The target is an Armadillo-like helical, pumilio domain-containing protein from Helianthus annuus.

Target sequence: MCCEFEFSLGNIKNGILLAQDAYGNYVVQYILELQIPLAVSKLTSQFKGNYVHLATQKFSSHVVEKCLAMLDAQIRSTIIRELISATQFEQLLQDPHANYVIQTALRVSKVHCFRYEFLLSNTGPYRYWYFCYRYRHQFLGFSLPVFPVPSSFL

Starting minibinder sequence: MDEELKKIVERAKEVMGEEPAERMVRYHEFFKEEFPELSDQIIKNVLRRLIKEQEEKQEKKRKKKRR

Predicted complex (target, then binder):
């Protein structure tokens, strides 16, 4: 079967559309909970490149949290990288839906994995330090701390 | 569609209305091709979850009205 998976029920198309539906998102979440490799692969291949969008939506934000909580480290890293690399990352931290996705990402990831994804971004350690300092009150439970950035490393 | 699923669909219509329940039946039909052994299980469990959440919302409404 080639890569097109369509839910042709009144133009409901694919996993992304289903994830954003008031009732379809429950179906997507349940499928992820079953952890069937083929089903997971079909859904996550559609989500890749779209996690920022999905995270900001009322219903699909829950789907992204489910992916973070249930799926393997490679999928988690992909999600975290898309979120951290977003040009609107600071807006995501205040978004009514995406802020909870980021909190889940921090909770399910080891601190080193989350920090590592910041280091891969163009802004590296500086952006990680700014995130830790600026938003310390919102994400205090994950608390690490002031990360000093020696001027010799900038 | 098996007898248990039919009962759950009818309960969903009572609790959430016809359109949400019928939408889930349509999802069931689509999933039979992709997940034929699991389609009933998926839809039954999703409907049970949705019914429970709607009943909890209605219970909160009743408590709020009693104030």
């Amino acid at each position: 079967m080639c890569c097109e998976f369509e839910f042709s029920l009144g133009n409901i198309k694919n996993g992304i559309l289903l994830a954003q539906d008031a009732y379809g998102n429950y179906v997507v979440q349940y499928i992820l909970e079953l952890q069937i490799p083929l089903a997971v692969s079909k859904l996550t291949s559609q989500f890749k490149g779209n996690y920022v969008h999905l995270a900001t939506q009322k219903f699909s934000s829950h789907v992204v949290e489910k992916c973070l909580a249930m799926l393997d480290a490679q999928i988690r890293s992909t999600i975290i990288r898309e979120l951290i690399s977003a040009t609107q990352f600071e807006q995501l931290l205040q978004d009514p839906h995406a802020n909870y996705v980021i909190q889940t990402a921090l909770r399910v990831s080891k601190v080193h994995c989350f920090r590592y994804e910041f280091l891969l971004s163009n802004t590296g350690p500086y952006r990680y330090w700014y995130f830790c300092y600026r938003y310390r009150h919102q994400f205090l439970g994950f608390s690490l701390p002031v990360f000093p950035v020696p001027s010799s490393f900038l | 569609m098996d007898e248990e699923l039919k009962k759950i669909v009818e309960r969903a219509k009572e609790v959430m209305g016809e359109e949400p329940a019928e939408r889930m039946v349509r999802y069931h039909e689509f999933f039979k091709e992709e997940f034929p052994e699991l389609s009933d299980q998926i839809i039954k469990n999703v409907l049970r979850r949705l019914i429970k959440e709607q009943e909890e919302k209605q219970e909160k409404k009743r408590k709020k009205k009693r104030r």

Both the structures and the binding changes here are computer predictions, not measurements.

The first variant, E34N, shortens and neutralises the binder's Glu34, a helix 2 residue with no lasting target contact. Is binding better after E34N, or not?

Result: Not better; it is predicted to be worse. The model cannot place this binder on the target with confidence, and the contacts don't say why. The starting sequence remains the working design.

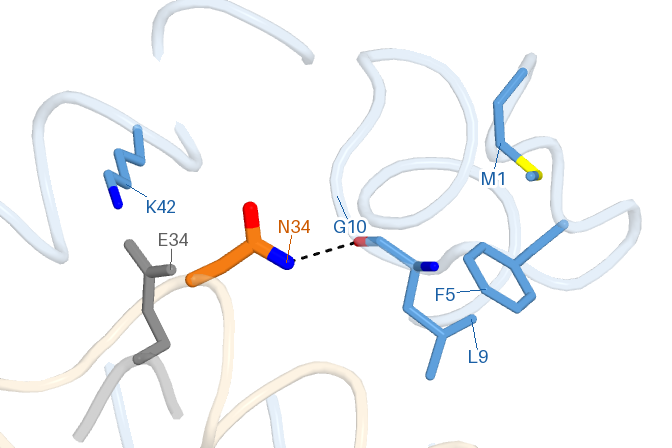
E34N, with the old side chain in gray, the new one in orange and target residues, including Phe5, Leu9 and Lys42, in blue. In every panel, a dashed line is a polar contact in that particular model; the text counts only contacts that most of the models share.

E34V gives the same position valine, which is small, branched and nonpolar. Would that be a gain or a loss for binding?

Result: A predicted loss, with no reliable binding position. Valine's poor fit in helices may contribute.

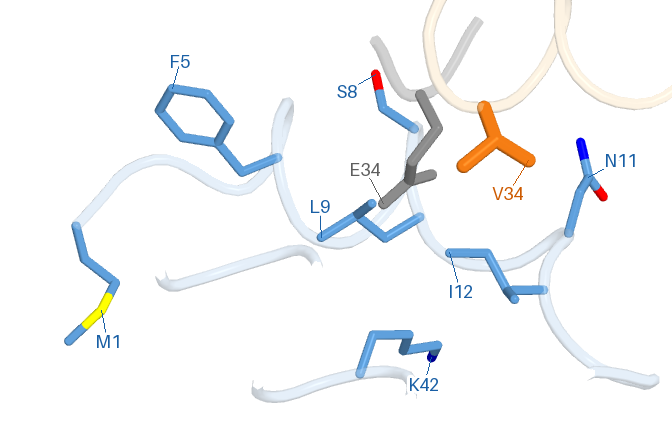
E34V, with target residues including Phe5, Ile12 and Lys42.

E34W replaces Glu34 with tryptophan's large double ring. Would you expect it to destabilise the complex?

Result: Yes, the modelled complex is likely destabilised, and its arrangement is uncertain. Extra nonpolar surface alone seems not to create a useful contact here.

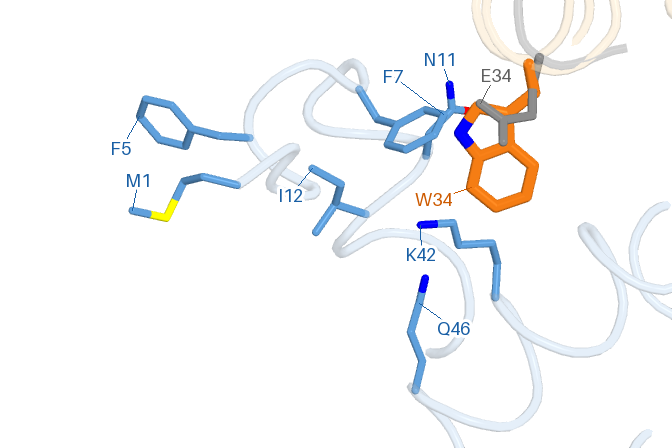
E34W, with target residues including Phe7, Ile12 and Lys42.

Also in helix 2, Phe31 rests against the target's Val27. Does the binder attach better with proline there, as F31P?

Result: No, it is expected to attach less well, and no clear pose emerges. Proline removes the aromatic ring and a backbone hydrogen bond donor, so both packing and helix probably suffer.

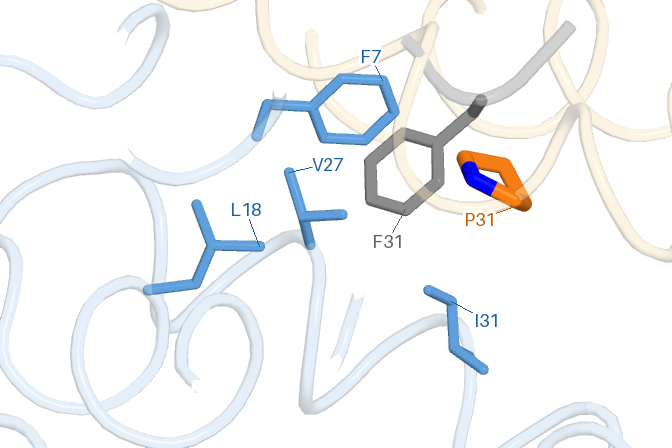
F31P, with the target's Phe7, Leu18, Val27 and Ile31.

In helix 3, Arg49 forms a salt bridge with the target's Glu33. R49N substitutes a short, neutral amide. Does the binder bind better with it?

Result: Yes, predicted binding improves, and R49N enters the working design. The binder shifts, and Asn49 lies against the target's Tyr30. Binder Tyr27 gains packing with target Val27 and a hydrogen bond to the backbone of target Gly24, while the backbone of binder Glu34 bonds to target Lys42.

In exchange, Tyr30 loses its hydrogen bonds with the binder's Gln41 and Asn45 and its packing with Ile42. The new seating is apparently worth more than those contacts and the salt bridge.

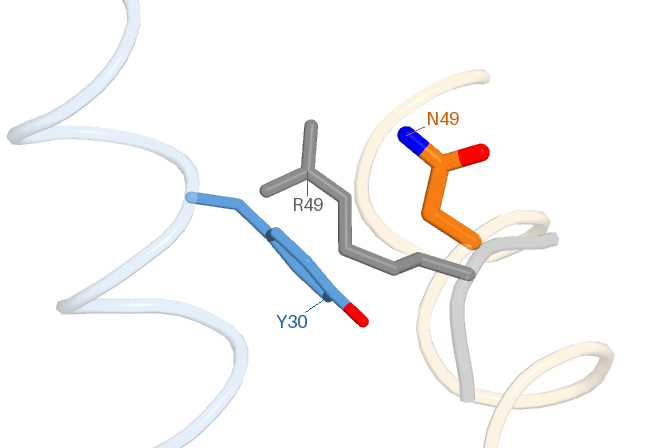
R49N beside the target's Tyr30, with the old binder laid onto the new pose.

Asp2 sits in a loop at the binder's start, without a regular partner on the target. Does swapping it for small, neutral serine, D2S, reduce binding?

Result: Yes, computed binding drops sharply and the pose becomes unreliable. No interface contact explains this.

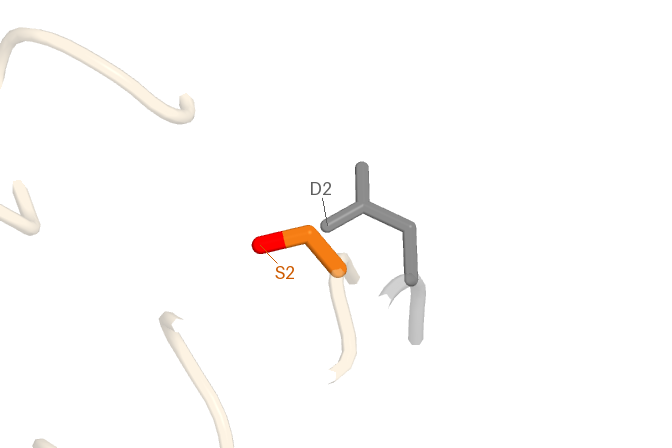
D2S, with no target residue near enough to draw.

Leu47, in binder helix 3, only grazes the target's Val27. Is binding better after L47F puts an aromatic ring there?

Result: No, it is predicted to be far worse, with no convincing placement. The larger, stiffer side chain may not fit.

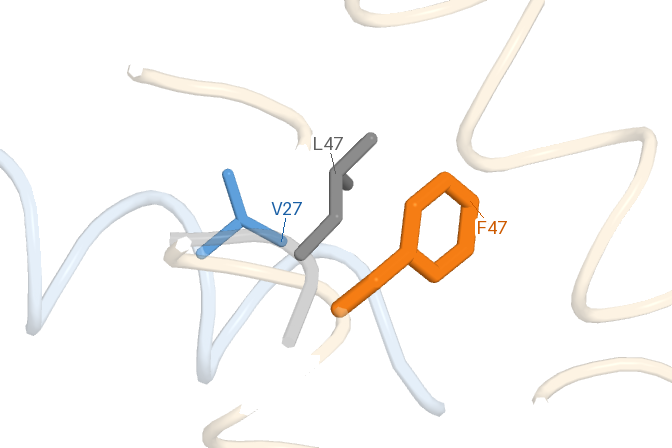
L47F overlaid on the earlier pose, with the target's Val27.

The next variant combines Y27D, F30I and E37Y. The binder's Tyr27 touches target Ile12, Leu18, Tyr23, Gly24 and Val27, and hydrogen bonds to Asp21 and the Gly24 backbone. Binder Phe30 covers target Ile12, Lys13, Asn14 and Leu18. In the binder's loop, Glu37 meets target Leu38 and Ala39, bonds to the Ala39 backbone and forms a salt bridge with Lys42. Is the trio a gain or a loss?

Result: A large predicted loss, leaving no dependable pose. Removing two well-packed rings and a charge pair could each be costly, but the blame cannot be divided.

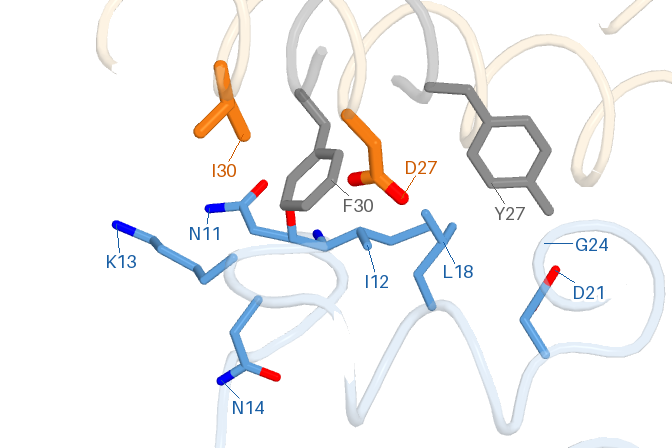
Y27D and F30I overlaid on the earlier pose, with target residues including Ile12, Leu18 and Asp21.

E34Q, L50A and R62K also arrive together. Binder Glu34 bonds through its backbone to the target's Lys42. In helix 3, Leu50 leans on the target's Tyr23 and Tyr26, while the binder's Arg62 has no consistent contact. Would you expect these mutations to destabilise the complex?

Result: No, the model suggests it is stabilised, and all three join the working design. Gln34 keeps the backbone bond, Lys62 stays unengaged, and Ala50 just brushes the target's Tyr26, Val27 and Tyr30. Elsewhere, binder Arg23, Val46 and Leu47 gain packing with target Asp21, Ile31 and Val27, respectively.

A smaller residue at 50 may let helix 3 settle, and glutamine preserves glutamate's shape, unlike the earlier replacements at 34. Still, no single mutation can take the credit.

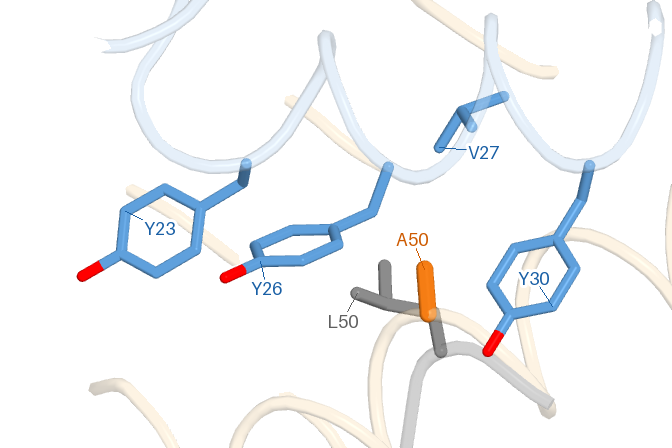
L50A, with the target's Tyr23, Tyr26, Val27 and Tyr30.

Gln41, in binder helix 3, now makes no persistent target contact. Does the binder attach better after Q41L makes it nonpolar?

Result: No, it is predicted to attach much less well, and its position is unclear. The contacts offer no explanation.

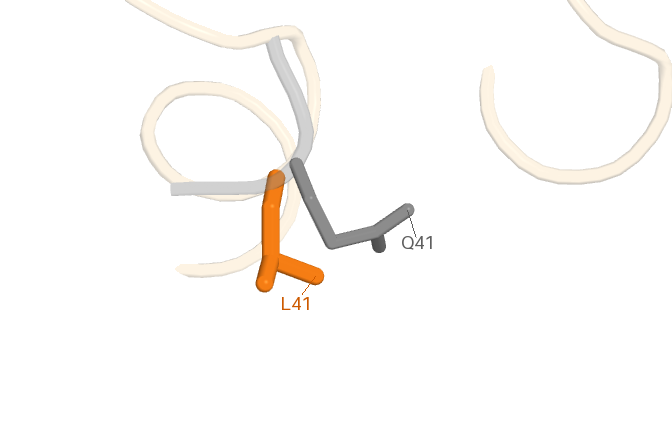
Q41L overlaid on the earlier pose, with no target residue near enough to draw.

The binder's Phe30 currently lies against the target's Asn14 and Leu18. F30M trades its ring for a flexible, nonpolar chain. Does this variant bind better?

Result: No, modelled binding is far worse, with no trustworthy pose. This patch probably needs a flat ring as well as a greasy surface.

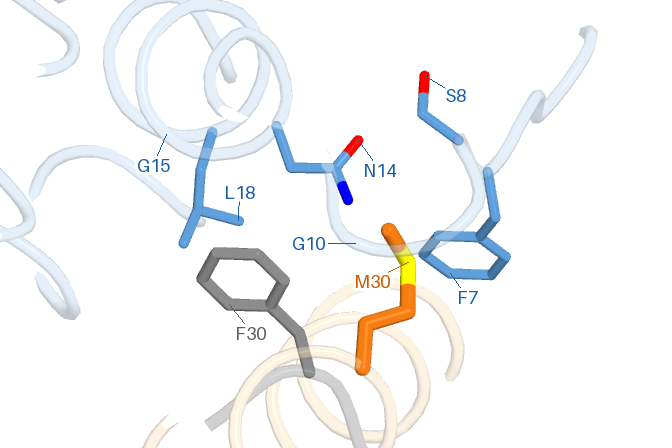
F30M overlaid on the earlier pose, with target residues including Asn14 and Leu18.

Phe35, in the loop after binder helix 2, nestles against the target's Ala39, Lys42 and Leu43. Does F35M reduce binding?

Result: Yes, the predicted reduction is large, and the docking is uncertain. Methionine may be too slim and mobile to anchor the loop.

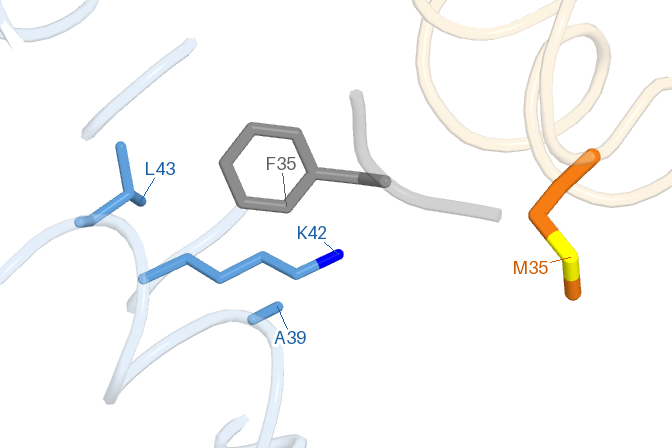
F35M overlaid on the earlier pose, with the target's Ala39, Lys42 and Leu43.

From binder helix 1, Met16 reaches the target's Tyr23. Is binding better after M16I, or not?

Result: It is computed to be much worse, with no well-defined placement. Isoleucine is shorter and branches near the backbone, so it may miss the tyrosine or crowd its own helix.

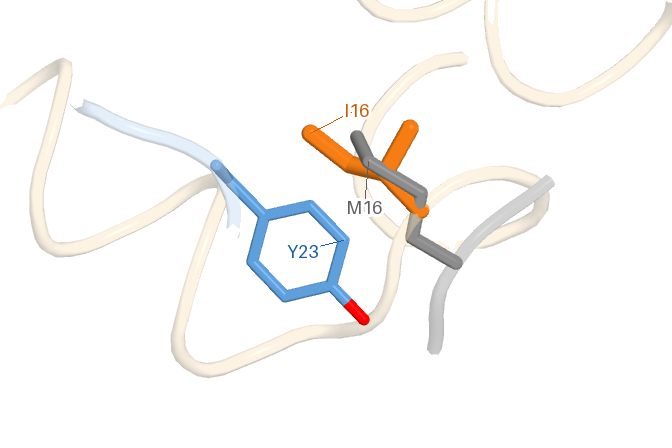
M16I overlaid on the earlier pose, with the target's Tyr23.

Another variant carries E19R, N49Q and A50S. Glu19, in binder helix 2, has no stable target contact. Binder Asn49 sits against target Tyr30, and binder Ala50 skims target Tyr26, Val27 and Tyr30. Would the combination be a gain or a loss?

Result: A large loss in predicted binding, and the pose is in doubt. A longer amide and an added hydroxyl might disturb the fit around Tyr30, but the charge reversal could also be responsible.

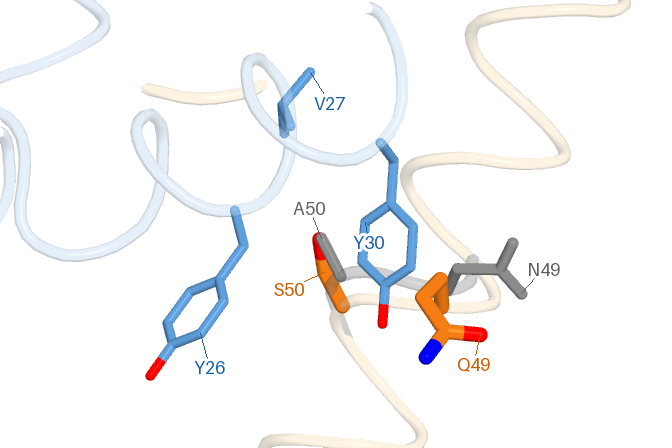
A50S and N49Q overlaid on the earlier pose, with the target's Tyr26, Val27 and Tyr30.

A50G removes just the methyl group from that lightly touching alanine. Does the binder attach better than before?

Result: No, it is expected to attach far less well and cannot be placed reliably. Glycine probably loosens helix 3, and even light contact may matter here.

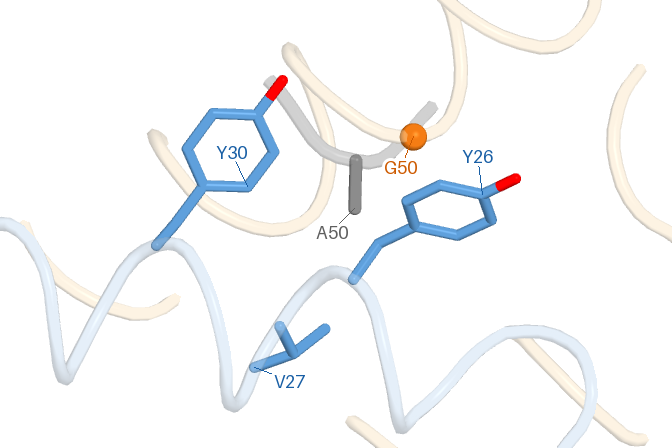
A50G overlaid on the earlier pose, with the target's Tyr26, Val27 and Tyr30.

One helical turn away, the binder's Val46 presses against the target's Val27, Tyr30 and Ile31. Does the binder bind better with V46A, which trims that side chain?

Result: Yes, predicted binding is better, and V46A is kept. Ala46 still meets Tyr30 and Ile31, while binder Phe30 gains contact with target Lys13 and binder Asn45 with Tyr30. The binder's Tyr27 and Leu47 stop packing against Val27, and its Glu53 loses a hydrogen bond to Tyr30. Alanine's small size and preference for helices may outweigh those losses.

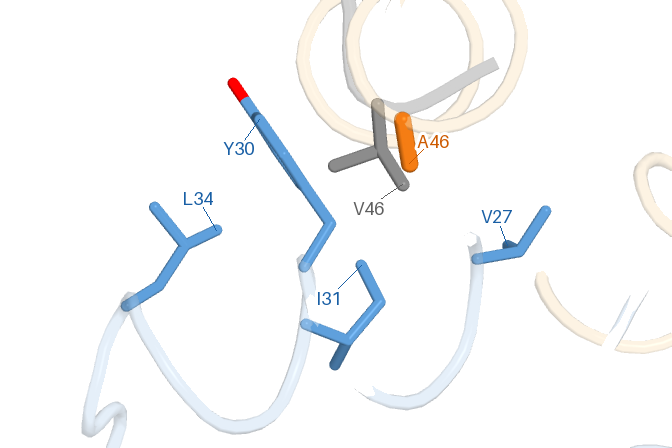
V46A, with the target's Val27, Tyr30, Ile31 and Leu34.

The best design overall carries E34Q, V46A, R49N, L50A and R62K. It is predicted to bind far better than the start, with a confidently modelled interface.

Final sequence: MDEELKKIVERAKEVMGEEPAERMVRYHEFFKEQFPELSDQIIKNALRNAIKEQEEKQEKKKKKKRR

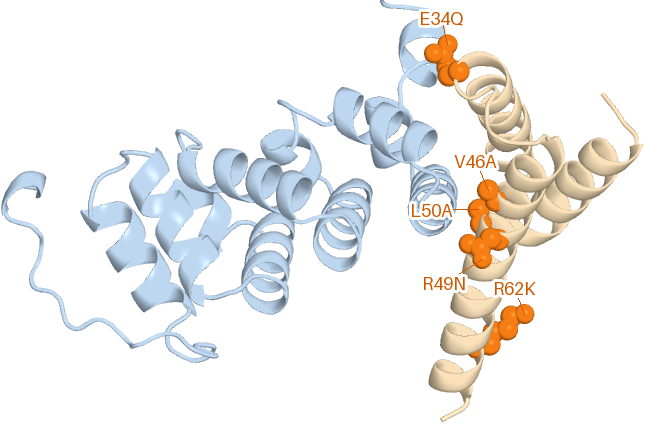
The final complex, with the target in pale blue, the binder in pale orange and side chains changed from the start as orange spheres.

What does this target want? The predictions favor aromatic rings along binder helix 2 and the following loop. Tyr27 bonds to target Asp21 and Gly24, Phe30 covers the patch around target Leu18, Phe31 meets target Leu18, Val27 and Ile31, and Phe35 lies against target Ala39, Lys42 and Leu43. Around them, binder Arg23 and Glu37 form salt bridges with target Asp21 and Lys42, and the binder's long Met16 reaches target Tyr23.

Where helix 3 faces the target's Tyr30, the predictions favor compact side chains: alanine at 46, asparagine at 49 and, on evidence partly shared with other mutations, alanine at 50. They argue against proline at 31, glycine at 50, a ring at 47, isoleucine at 16 and methionine in place of Phe30 or Phe35. Position 34 fares best with glutamate or glutamine, and the binder's Asp2 and Gln41 appear worth keeping even without lasting target contacts.